The starting design was a helical minibinder of 70 residues directed against a family 4 glycosyltransferase from Actinospicaceae.

Target sequence: MRIAMVSAHYAPFAGGVESHVEEIAKRLAERGEAVEVLTHHDSPGLPDTETREGVLVRRYKVPVNSRHFGVSPAVWATLLRHRGRYDVVHAHGYHSAAPLAAAMAGASPMVFTPHYHGTGHSPLRKAIHIPYRAAGAAIAARSQRIICVSRAEADLFLTHFPSARPRVTVIPNGVDLGRITAARPFPDVEAVVITGGRLESYKQVDRIVEAMALTPPGLRLVVTGDGPERGRLEALADERAVRDRVSFIGRVQTDPLYRWYASAEVFCSMSSNEAMPVTILELLAAGARVVASDIPAHRDIRERTAGAITLVPLDADPGVLARALERAVKAAPAPAQRIPTWDEVTTQTLDVYRDVTSAVAVA

Starting binder sequence: DEDIEKAVEEAKKLIKEKAKESPASAFDALTDAVQDIFKKSDPDEAEKAFIELFDYYFDLMEEADDDDDD

This is the structural model for those sequences.
Amino acid sequence: MRIAMVSAHYAPFAGGVESHVEEIAKRLAERGEAVEVLTHHDSPGLPDTETREGVLVRRYKVPVNSRHFGVSPAVWATLLRHRGRYDVVHAHGYHSAAPLAAAMAGASPMVFTPHYHGTGHSPLRKAIHIPYRAAGAAIAARSQRIICVSRAEADLFLTHFPSARPRVTVIPNGVDLGRITAARPFPDVEAVVITGGRLESYKQVDRIVEAMALTPPGLRLVVTGDGPERGRLEALADERAVRDRVSFIGRVQTDPLYRWYASAEVFCSMSSNEAMPVTILELLAAGARVVASDIPAHRDIRERTAGAITLVPLDADPGVLARALERAVKAAPAPAQRIPTWDEVTTQTLDVYRDVTSAVAVA
Amino acid sequence: DEDIEKAVEEAKKLIKEKAKESPASAFDALTDAVQDIFKKSDPDEAEKAFIELFDYYFDLMEEADDDDDD
Repeated sequence: MRIAMVSAHYAPFAGGVESHVEEIAKRLAERGEAVEVLTHHDSPGLPDTETREGVLVRRYKVPVNSRHFGVSPAVWATLLRHRGRYDVVHAHGYHSAAPLAAAMAGASPMVFTPHYHGTGHSPLRKAIHIPYRAAGAAIAARSQRIICVSRAEADLFLTHFPSARPRVTVIPNGVDLGRITAARPFPDVEAVVITGGRLESYKQVDRIVEAMALTPPGLRLVVTGDGPERGRLEALADERAVRDRVSFIGRVQTDPLYRWYASAEVFCSMSSNEAMPVTILELLAAGARVVASDIPAHRDIRERTAGAITLVPLDADPGVLARALERAVKAAPAPAQRIPTWDEVTTQTLDVYRDVTSAVAVA
Repeated sequence: DEDIEKAVEEAKKLIKEKAKESPASAFDALTDAVQDIFKKSDPDEAEKAFIELFDYYFDLMEEADDDDDD
């Protein structure tokens, strides 16, 4: 099957949407599908075209004169000019122009994964603001299937786009279970809480740093990743006199990252907004307990796990969070969790592609 | 060129008129206009028209949103 995946960003750019697309695309290619990713130039020094793990990656320049977000007429023109090249077009990211370009090109059959989780400059309400709602309705109407990565995302999406209901299905994110379970913990690392990802304000890592000031001196925090909040978080750790217990380790390659996951007793996320956080799934697969903010995405994961997740109020006092972290670090190991694998996700995604291509052929 | 500028202004009028019917009708008008311009124009000029009409559509939708939801 000839598959075009359309996304605003792709590897080596780090992010939740990009990782999701990469994990599925490379596994589709491993299964012998002809996979192309149409994406934007987002980092200096990357080639216009390359093959990554069997996936043909095409990068297009984004003109600087668009006021609303990174739109590429070249992606749209490619899809319009080459409409017979692909058996299916799978567009990713409601909060980007990539699905708009595919919809405006008349891509058919089109599969849409919105990643409807409020990435942007404010919580959920701004992320689904009406300027994008009108375009979202049009994208949804032109999509033969819509894949949400969680029931929480699907419920939210259908609140705003109820006519899409017959076309919506849920396929959760997965993990690389083999690679995670093979990772060896670092020696002499104990009593570690880990957090991280892209250090944006909505991740609310500052809430975790505040809580560390109310925990015993033996408890340590490891912050993975980087982002605009890093300098402020470092200054906060100094202000709270916990800098010696908080390690900011930056972006980490996958194998060392999974060693950190194997070393941590607890993962903590105080995110105000998530669609389906893969990092929580990865830490559960590594055997860690999770302390997470009480948001719909985290509730969805808890419902599918056996007592490994403690939810705290999003507005919890630092003391409430500190006590939750202490209890989680001291707790007996959580029961083994059944976490979806990326191979299972890829199978389900390919079944959707077969359904939409079979429906077009029969008609 | 002058023909493209006229086509863009005509498209803006139609997009605005269709927005009175529904946001979906306005999006259809946007889609048809950019595809039509692409068929009739140099790639560089079609790209400029795409961006101008795209920004016009979202400006128009943003104005409607600010009136309703703030």

All structures and binding effects described here were computed, not measured. The binder lay on a largely hydrophobic surface. From its second helix, Phe27 met target Leu100 and Met104, Phe38 met target Trp76 and Leu80, and Asp28 formed a salt bridge with target Arg142. From its third, Phe50, Phe54 and Phe58 spanned the surface from target Trp76 to Pro131, while Asp55 and Asp59 engaged the target loop around Arg67. Each round introduced binder substitutions into the best design so far, termed the reference.

## Round 1: positions 34, 50 and 51

Val34Ile, Phe50Tyr and Ile51Thr together reduced predicted binding. Ile34 added contact with target Met104 and Tyr50 kept the phenylalanine's partners, but the smaller Thr51 gave up packing on target Pro63, Asn65 and Ser66. That loss may have mattered, although its effect was not isolated.

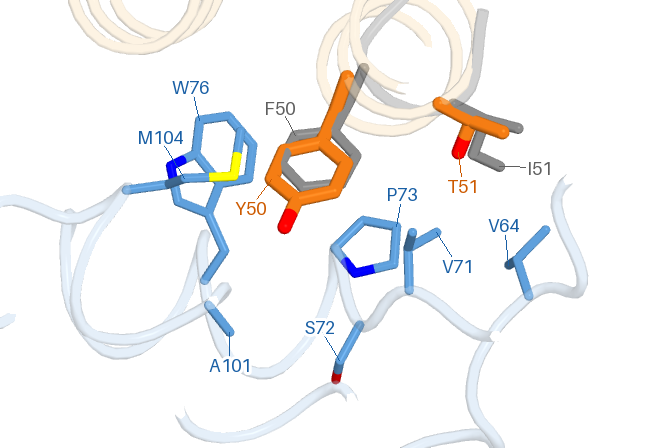
Phe50Tyr and Ile51Thr near target Val71, Pro73 and Trp76, with old side chains gray, new ones orange and target residues blue. In every panel, a dashed line is a polar contact in that particular model; the discussion ignores those that don't recur across predictions.

## Round 2: positions 23 and 55

With Pro23Gln and Asp55Lys, the design was predicted to bind far worse, and no reliable pose emerged. Pro23 had rested on target Ala134, while Asp55 had bonded to target Ser66 and Arg67. A lysine facing that arginine could introduce repulsion, though the proline change may also have contributed.

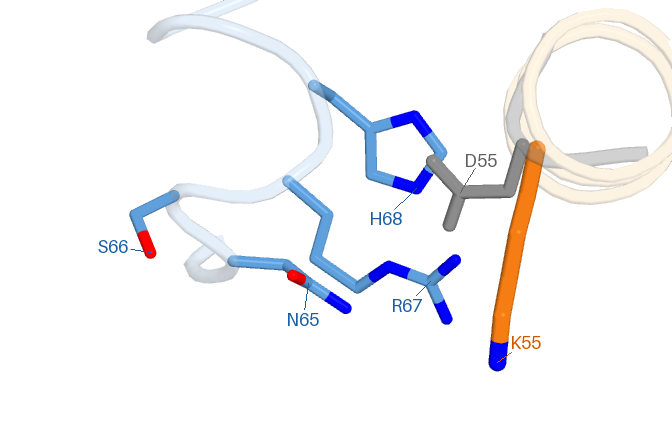
Asp55Lys beside target Ser66, Arg67 and His68.

## Round 3: position 57

Tyr57Trp alone improved predicted binding. The tyrosine had only grazed target Ala134 and Ala135, whereas tryptophan packed against both. Small alanine side chains leave room for a broad ring, which probably explains the gain, even though binder Phe58 lost contact with target Leu100 and Ala135. This design became the reference.

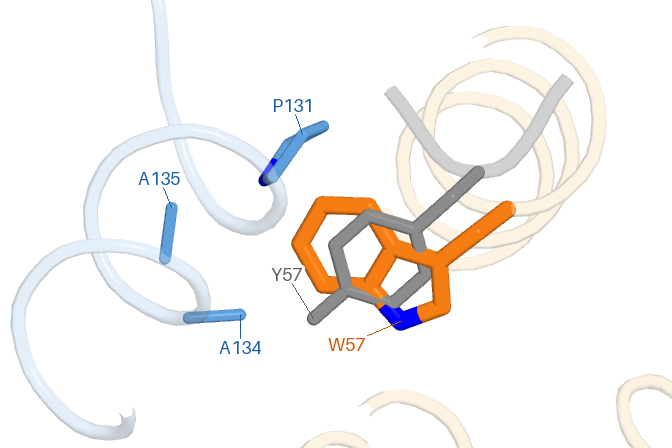
Tyr57Trp beside target Pro131, Ala134 and Ala135.

## Round 4: positions 38, 47 and 59

Phe38Tyr, Glu47Gln and Asp59Phe gave a poorer predicted binder. Gln47 gained target Ala77, but Tyr38 lost target Arg81. Phe59 found no stable partner, forfeiting the aspartate's salt bridge to target Arg67 and hydrogen bond to His68, a plausible cost.

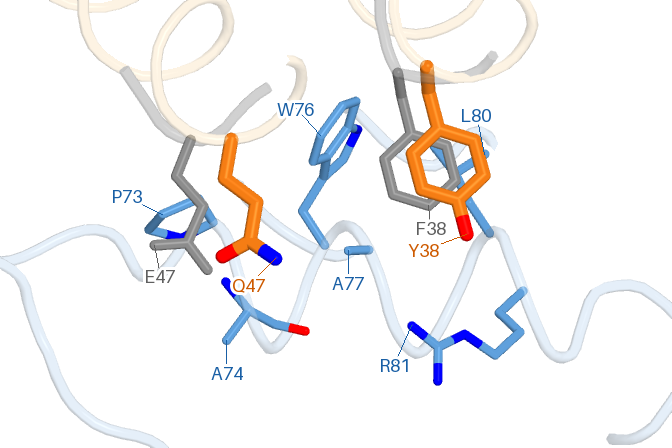
Phe38Tyr and Glu47Gln near target Pro73, Trp76, Ala77 and Arg81.

## Round 5: positions 54 and 59

Predicted binding was much weaker after Phe54Trp and Asp59Tyr. The larger ring at 54 exchanged target Phe69 for Met104, and an aromatic residue at 59 again abandoned target Arg67 and His68. Crowding, lost polar bonds or both could have been responsible.

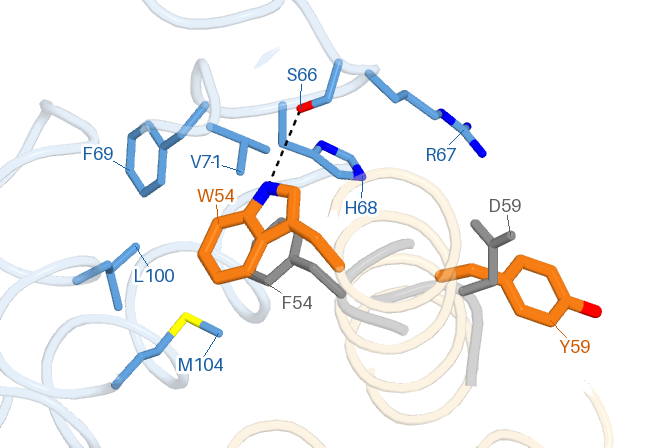
Phe54Trp and Asp59Tyr near target Arg67, His68, Phe69 and Met104.

## Round 6: positions 38 and 55

Phe38Tyr with Asp55Ala made the design less likely to bind, by the model. Tyr38 now hydrogen-bonded to target Arg81, while Ala55 touched target His68 but could not keep the hydrogen bond to Ser66. Binder Asp59 also lost its bond to His68, suggesting a looser hold on this loop.

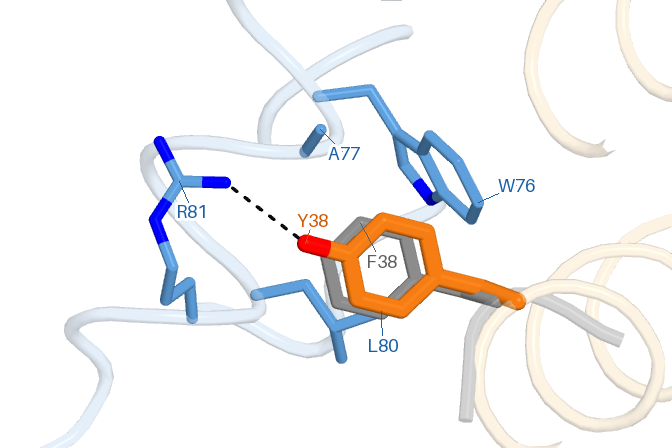
Phe38Tyr among target Trp76, Ala77, Leu80 and Arg81.

## Round 7: positions 28, 31 and 34

Asp28Ala, Thr31Ile and Val34Gly sharply reduced predicted binding. Ile31 retained the threonine's partners, but Ala28 removed the salt bridge to target Arg142, and Gly34 left little against target Trp76. Glycine also tends to destabilize helices, which may explain why binder Leu30 and Phe50 lost contacts.

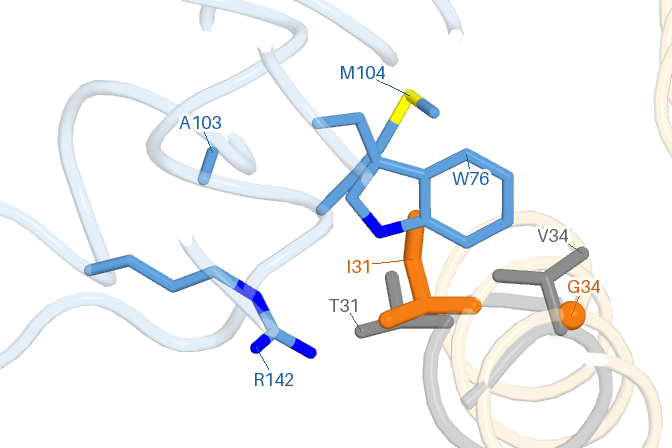
Thr31Ile and Val34Gly near target Trp76, Met104 and Arg142.

## Round 8: positions 23, 30 and 65

The combination of Pro23Thr, Leu30Gln and Asp65Gly was predicted to bind much worse. Gln30 still reached target Met104, but placed a polar amide against a hydrophobic side chain, probably a poor match. Thr23 lost a marginal contact with target Ala134, and Gly65 relinquished most of the packing on target His129 and Ile130.

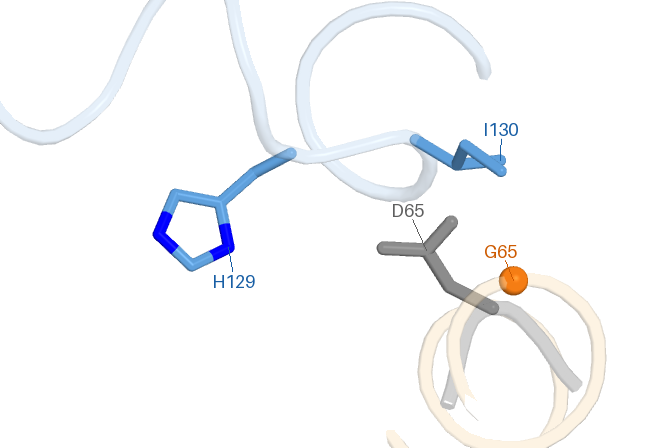
Asp65Gly beside target His129 and Ile130.

## Round 9: positions 51 and 55

Ile51Thr and Asp55Tyr produced a better predicted binder. Thr51 made only glancing contacts where isoleucine had packed on target Val64 and Pro73. Tyr55 replaced the hydrogen bond to target Ser66 with one to the Phe69 backbone and packed on Val71. Combining a ring with a hydroxyl, tyrosine seemed the likelier source of the gain, although neither change was tested alone. Both entered the reference.

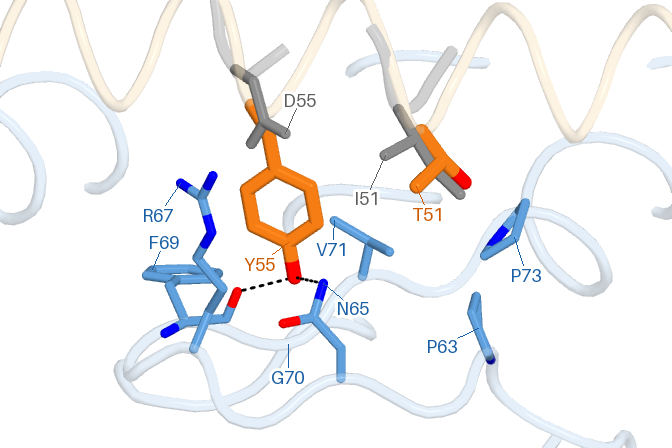
Asp55Tyr and Ile51Thr near target Phe69, Val71 and Pro73.

## Round 10: positions 47 and 58

After Glu47Met and Phe58Leu, the model rated binding far less likely and could not place the binder with confidence. Glu47 had lain against target Pro73, Ala74 and Ala77, and Phe58 against target Phe69, Pro131 and Tyr132. Both ends of the third helix's contact surface were thus altered at once.

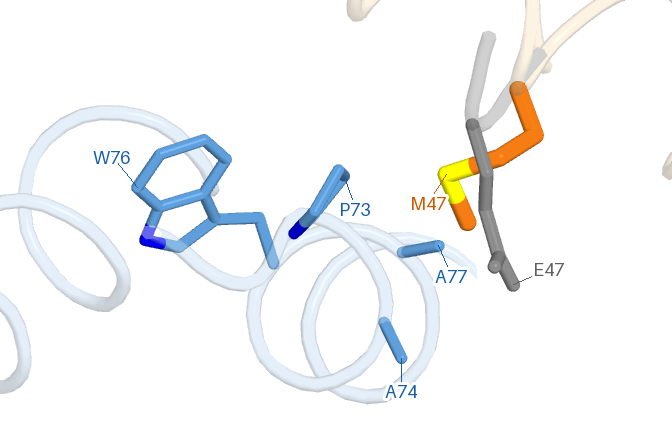
Glu47Met beside target Pro73, Ala74 and Ala77.

## Round 11: positions 46, 57 and 68

Ala46Leu, Trp57Phe and Asp68Asn greatly weakened predicted binding, leaving the pose uncertain. Leucine may have been too bulky where Ala46 had met target Trp76, and a smaller ring at 57 presumably covered target Ala134 and Ala135 less well, consistent with round 3. Asp68 had only brushed target Ile130.

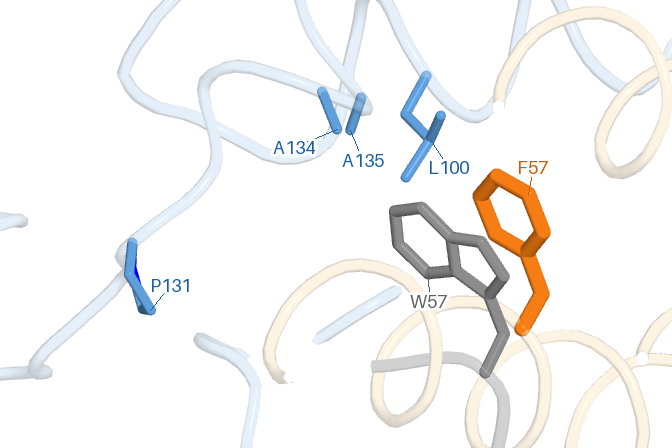
Trp57Phe near target Pro131, Ala134 and Ala135.

## Round 12: positions 43, 50 and 65

A much poorer predicted binder resulted from Pro43Ala, Phe50Val and Asp65Thr. Val50 kept target Pro73 and Trp76 but no longer reached Val71 or Met104, suggesting that this hydrophobic patch needed a larger side chain. Thr65 lost target His129 and a hydrogen bond to the Ile130 backbone, while Ala43 gave up a faint contact with target Arg81.

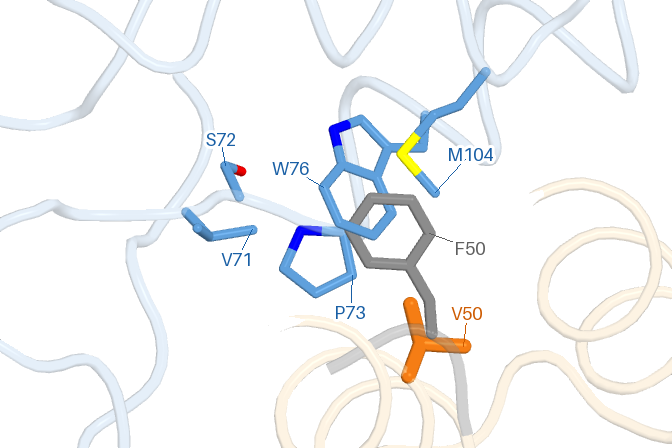
Phe50Val among target Val71, Pro73, Trp76 and Met104.

## Round 13: positions 43, 47 and 69

Pro43Asp, Glu47Tyr and Asp69Thr reduced predicted binding substantially. Asp43 gained a salt bridge to target Arg81, Tyr47 kept the glutamate's partners, and position 69 remained without a stable contact. These contacts did not explain the decline, although elsewhere binder Ala46 lost target Trp76 and binder Tyr55 lost target Val71.

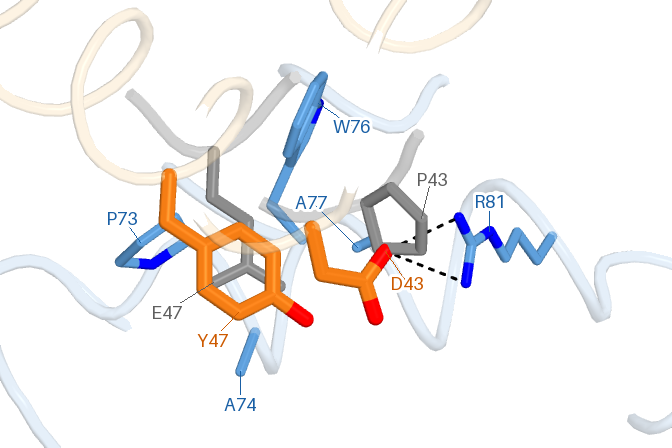
Glu47Tyr and Pro43Asp near target Pro73, Ala77 and Arg81.

## Round 14: position 58

Phe58Leu by itself was predicted to bind worse. Leucine merely skimmed target His68 and lost the packing on Phe69, Pro131 and Tyr132, which apparently required an aromatic ring's reach and flat face. The decline was smaller than in round 10, implying that Glu47Met had added to the damage there.

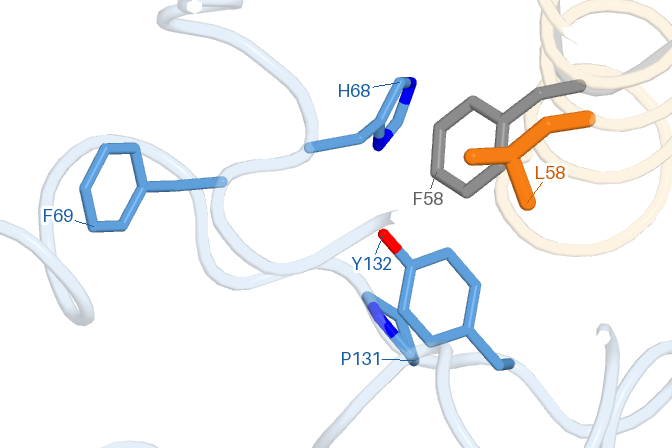
Phe58Leu near target His68, Phe69, Pro131 and Tyr132.

## Round 15: positions 39, 50 and 54

Predicted binding was stronger with Lys39Asp, Phe50Tyr and Phe54Ala. Asp39 formed a salt bridge to target Arg83, where the like-charged lysine had found no partner. Tyr50 held target Pro73, Trp76 and Met104 but lost Val71. Ala54 surrendered the ring's packing on target Phe69, Val71 and Leu100, yet binder Phe58 regained Leu100 and binder Val34 reached Met104. The new charge pair, a resettling of the helices or both may have helped. All three substitutions were carried into the reference.

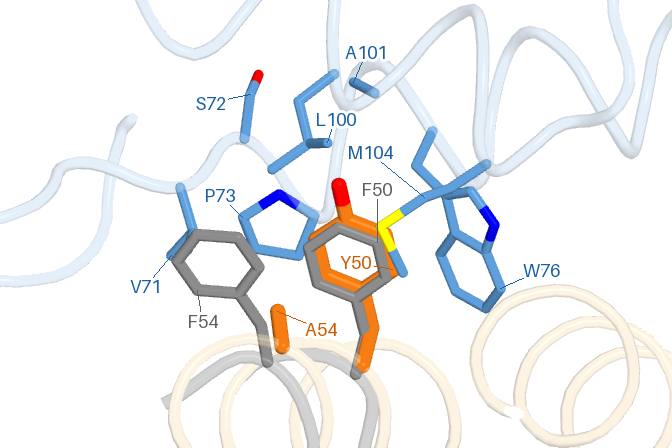
Phe50Tyr and Phe54Ala near target Val71, Trp76, Leu100 and Met104.

## Round 16: position 58

Phe58Tyr left predicted binding essentially unchanged. Tyrosine kept target Phe69, Leu100 and Pro131 and added Val71, while binder Tyr55 traded its hydrogen bond to target Asn65 for one to the Val64 backbone. Set beside the leucine result, this suggested that the ring mattered and the hydroxyl was merely tolerated. The reference retained Phe58.

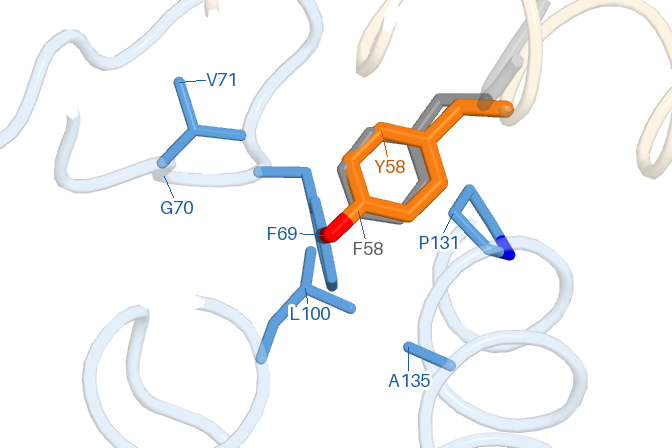
Phe58Tyr among target Phe69, Val71, Leu100 and Pro131.

## Round 17: positions 54 and 55

With Ala54Lys and Tyr55Phe, the design was predicted to bind about as well as the reference. Lys54 packed on target Leu100 and Met104, presumably through its aliphatic stem, whereas Phe55 lost the tyrosine's packing and its hydrogen bonds to target Asn65 and the Phe69 backbone. The effects may have cancelled, or both may have been small. Neither substitution was kept.

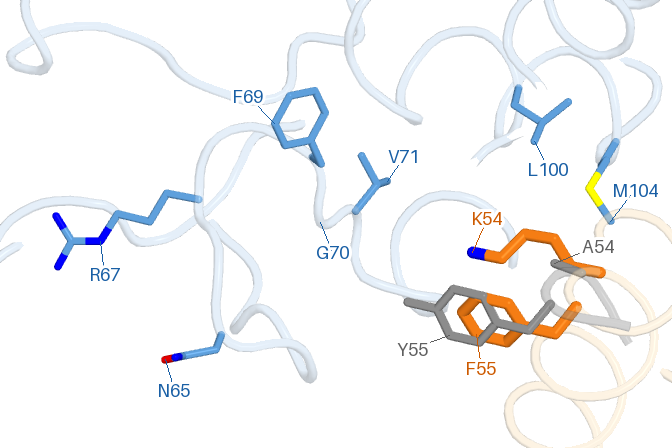
Tyr55Phe and Ala54Lys near target Asn65, Phe69, Leu100 and Met104.

## The resulting design and the target's preferences

The best design overall was the reference from round 15, carrying Lys39Asp, Phe50Tyr, Ile51Thr, Phe54Ala, Asp55Tyr and Tyr57Trp. It was predicted to bind far better than the starting design, with a confidently modelled interface.

Final binder sequence: DEDIEKAVEEAKKLIKEKAKESPASAFDALTDAVQDIFDKSDPDEAEKAYTELAYYWFDLMEEADDDDDD

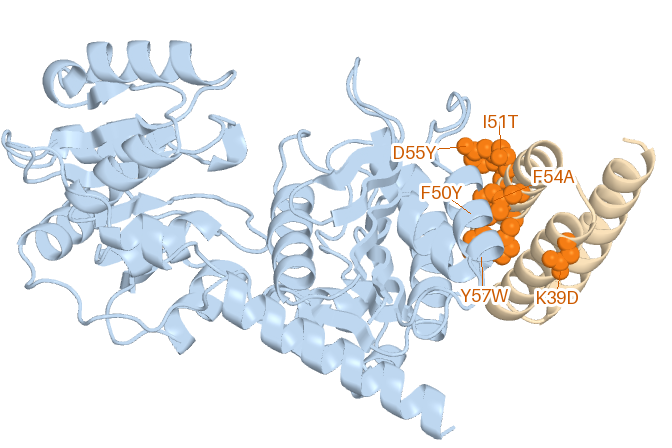
The whole final complex, with the target pale blue, the binder pale orange and side chains that differ from the start as orange spheres.

The predictions favored hydrophobic cover of target Trp76, Leu100 and Met104, supplied by binder Phe27, Leu30, Val34, Phe38 and an aromatic residue at 50. Single substitutions gave the firmest lessons: tryptophan at binder position 57 over target Ala134 and Ala135, and phenylalanine or tyrosine at 58 against target Phe69 and Pro131. Combined substitutions more tentatively supported tyrosine at 55 along the target loop, and aspartates at 28, 39 and 59 facing target Arg142, Arg83 and Arg67, respectively. Position 54 did not need a ring.

The predictions disfavored leucine at binder position 58. Other changes to avoid, although tested only in combination, were valine at 50, glycine at 34, glutamine at 30, lysine at 55, tryptophan at 54, phenylalanine at 57, aromatic residues at 59, and replacement of Glu47 or Asp65.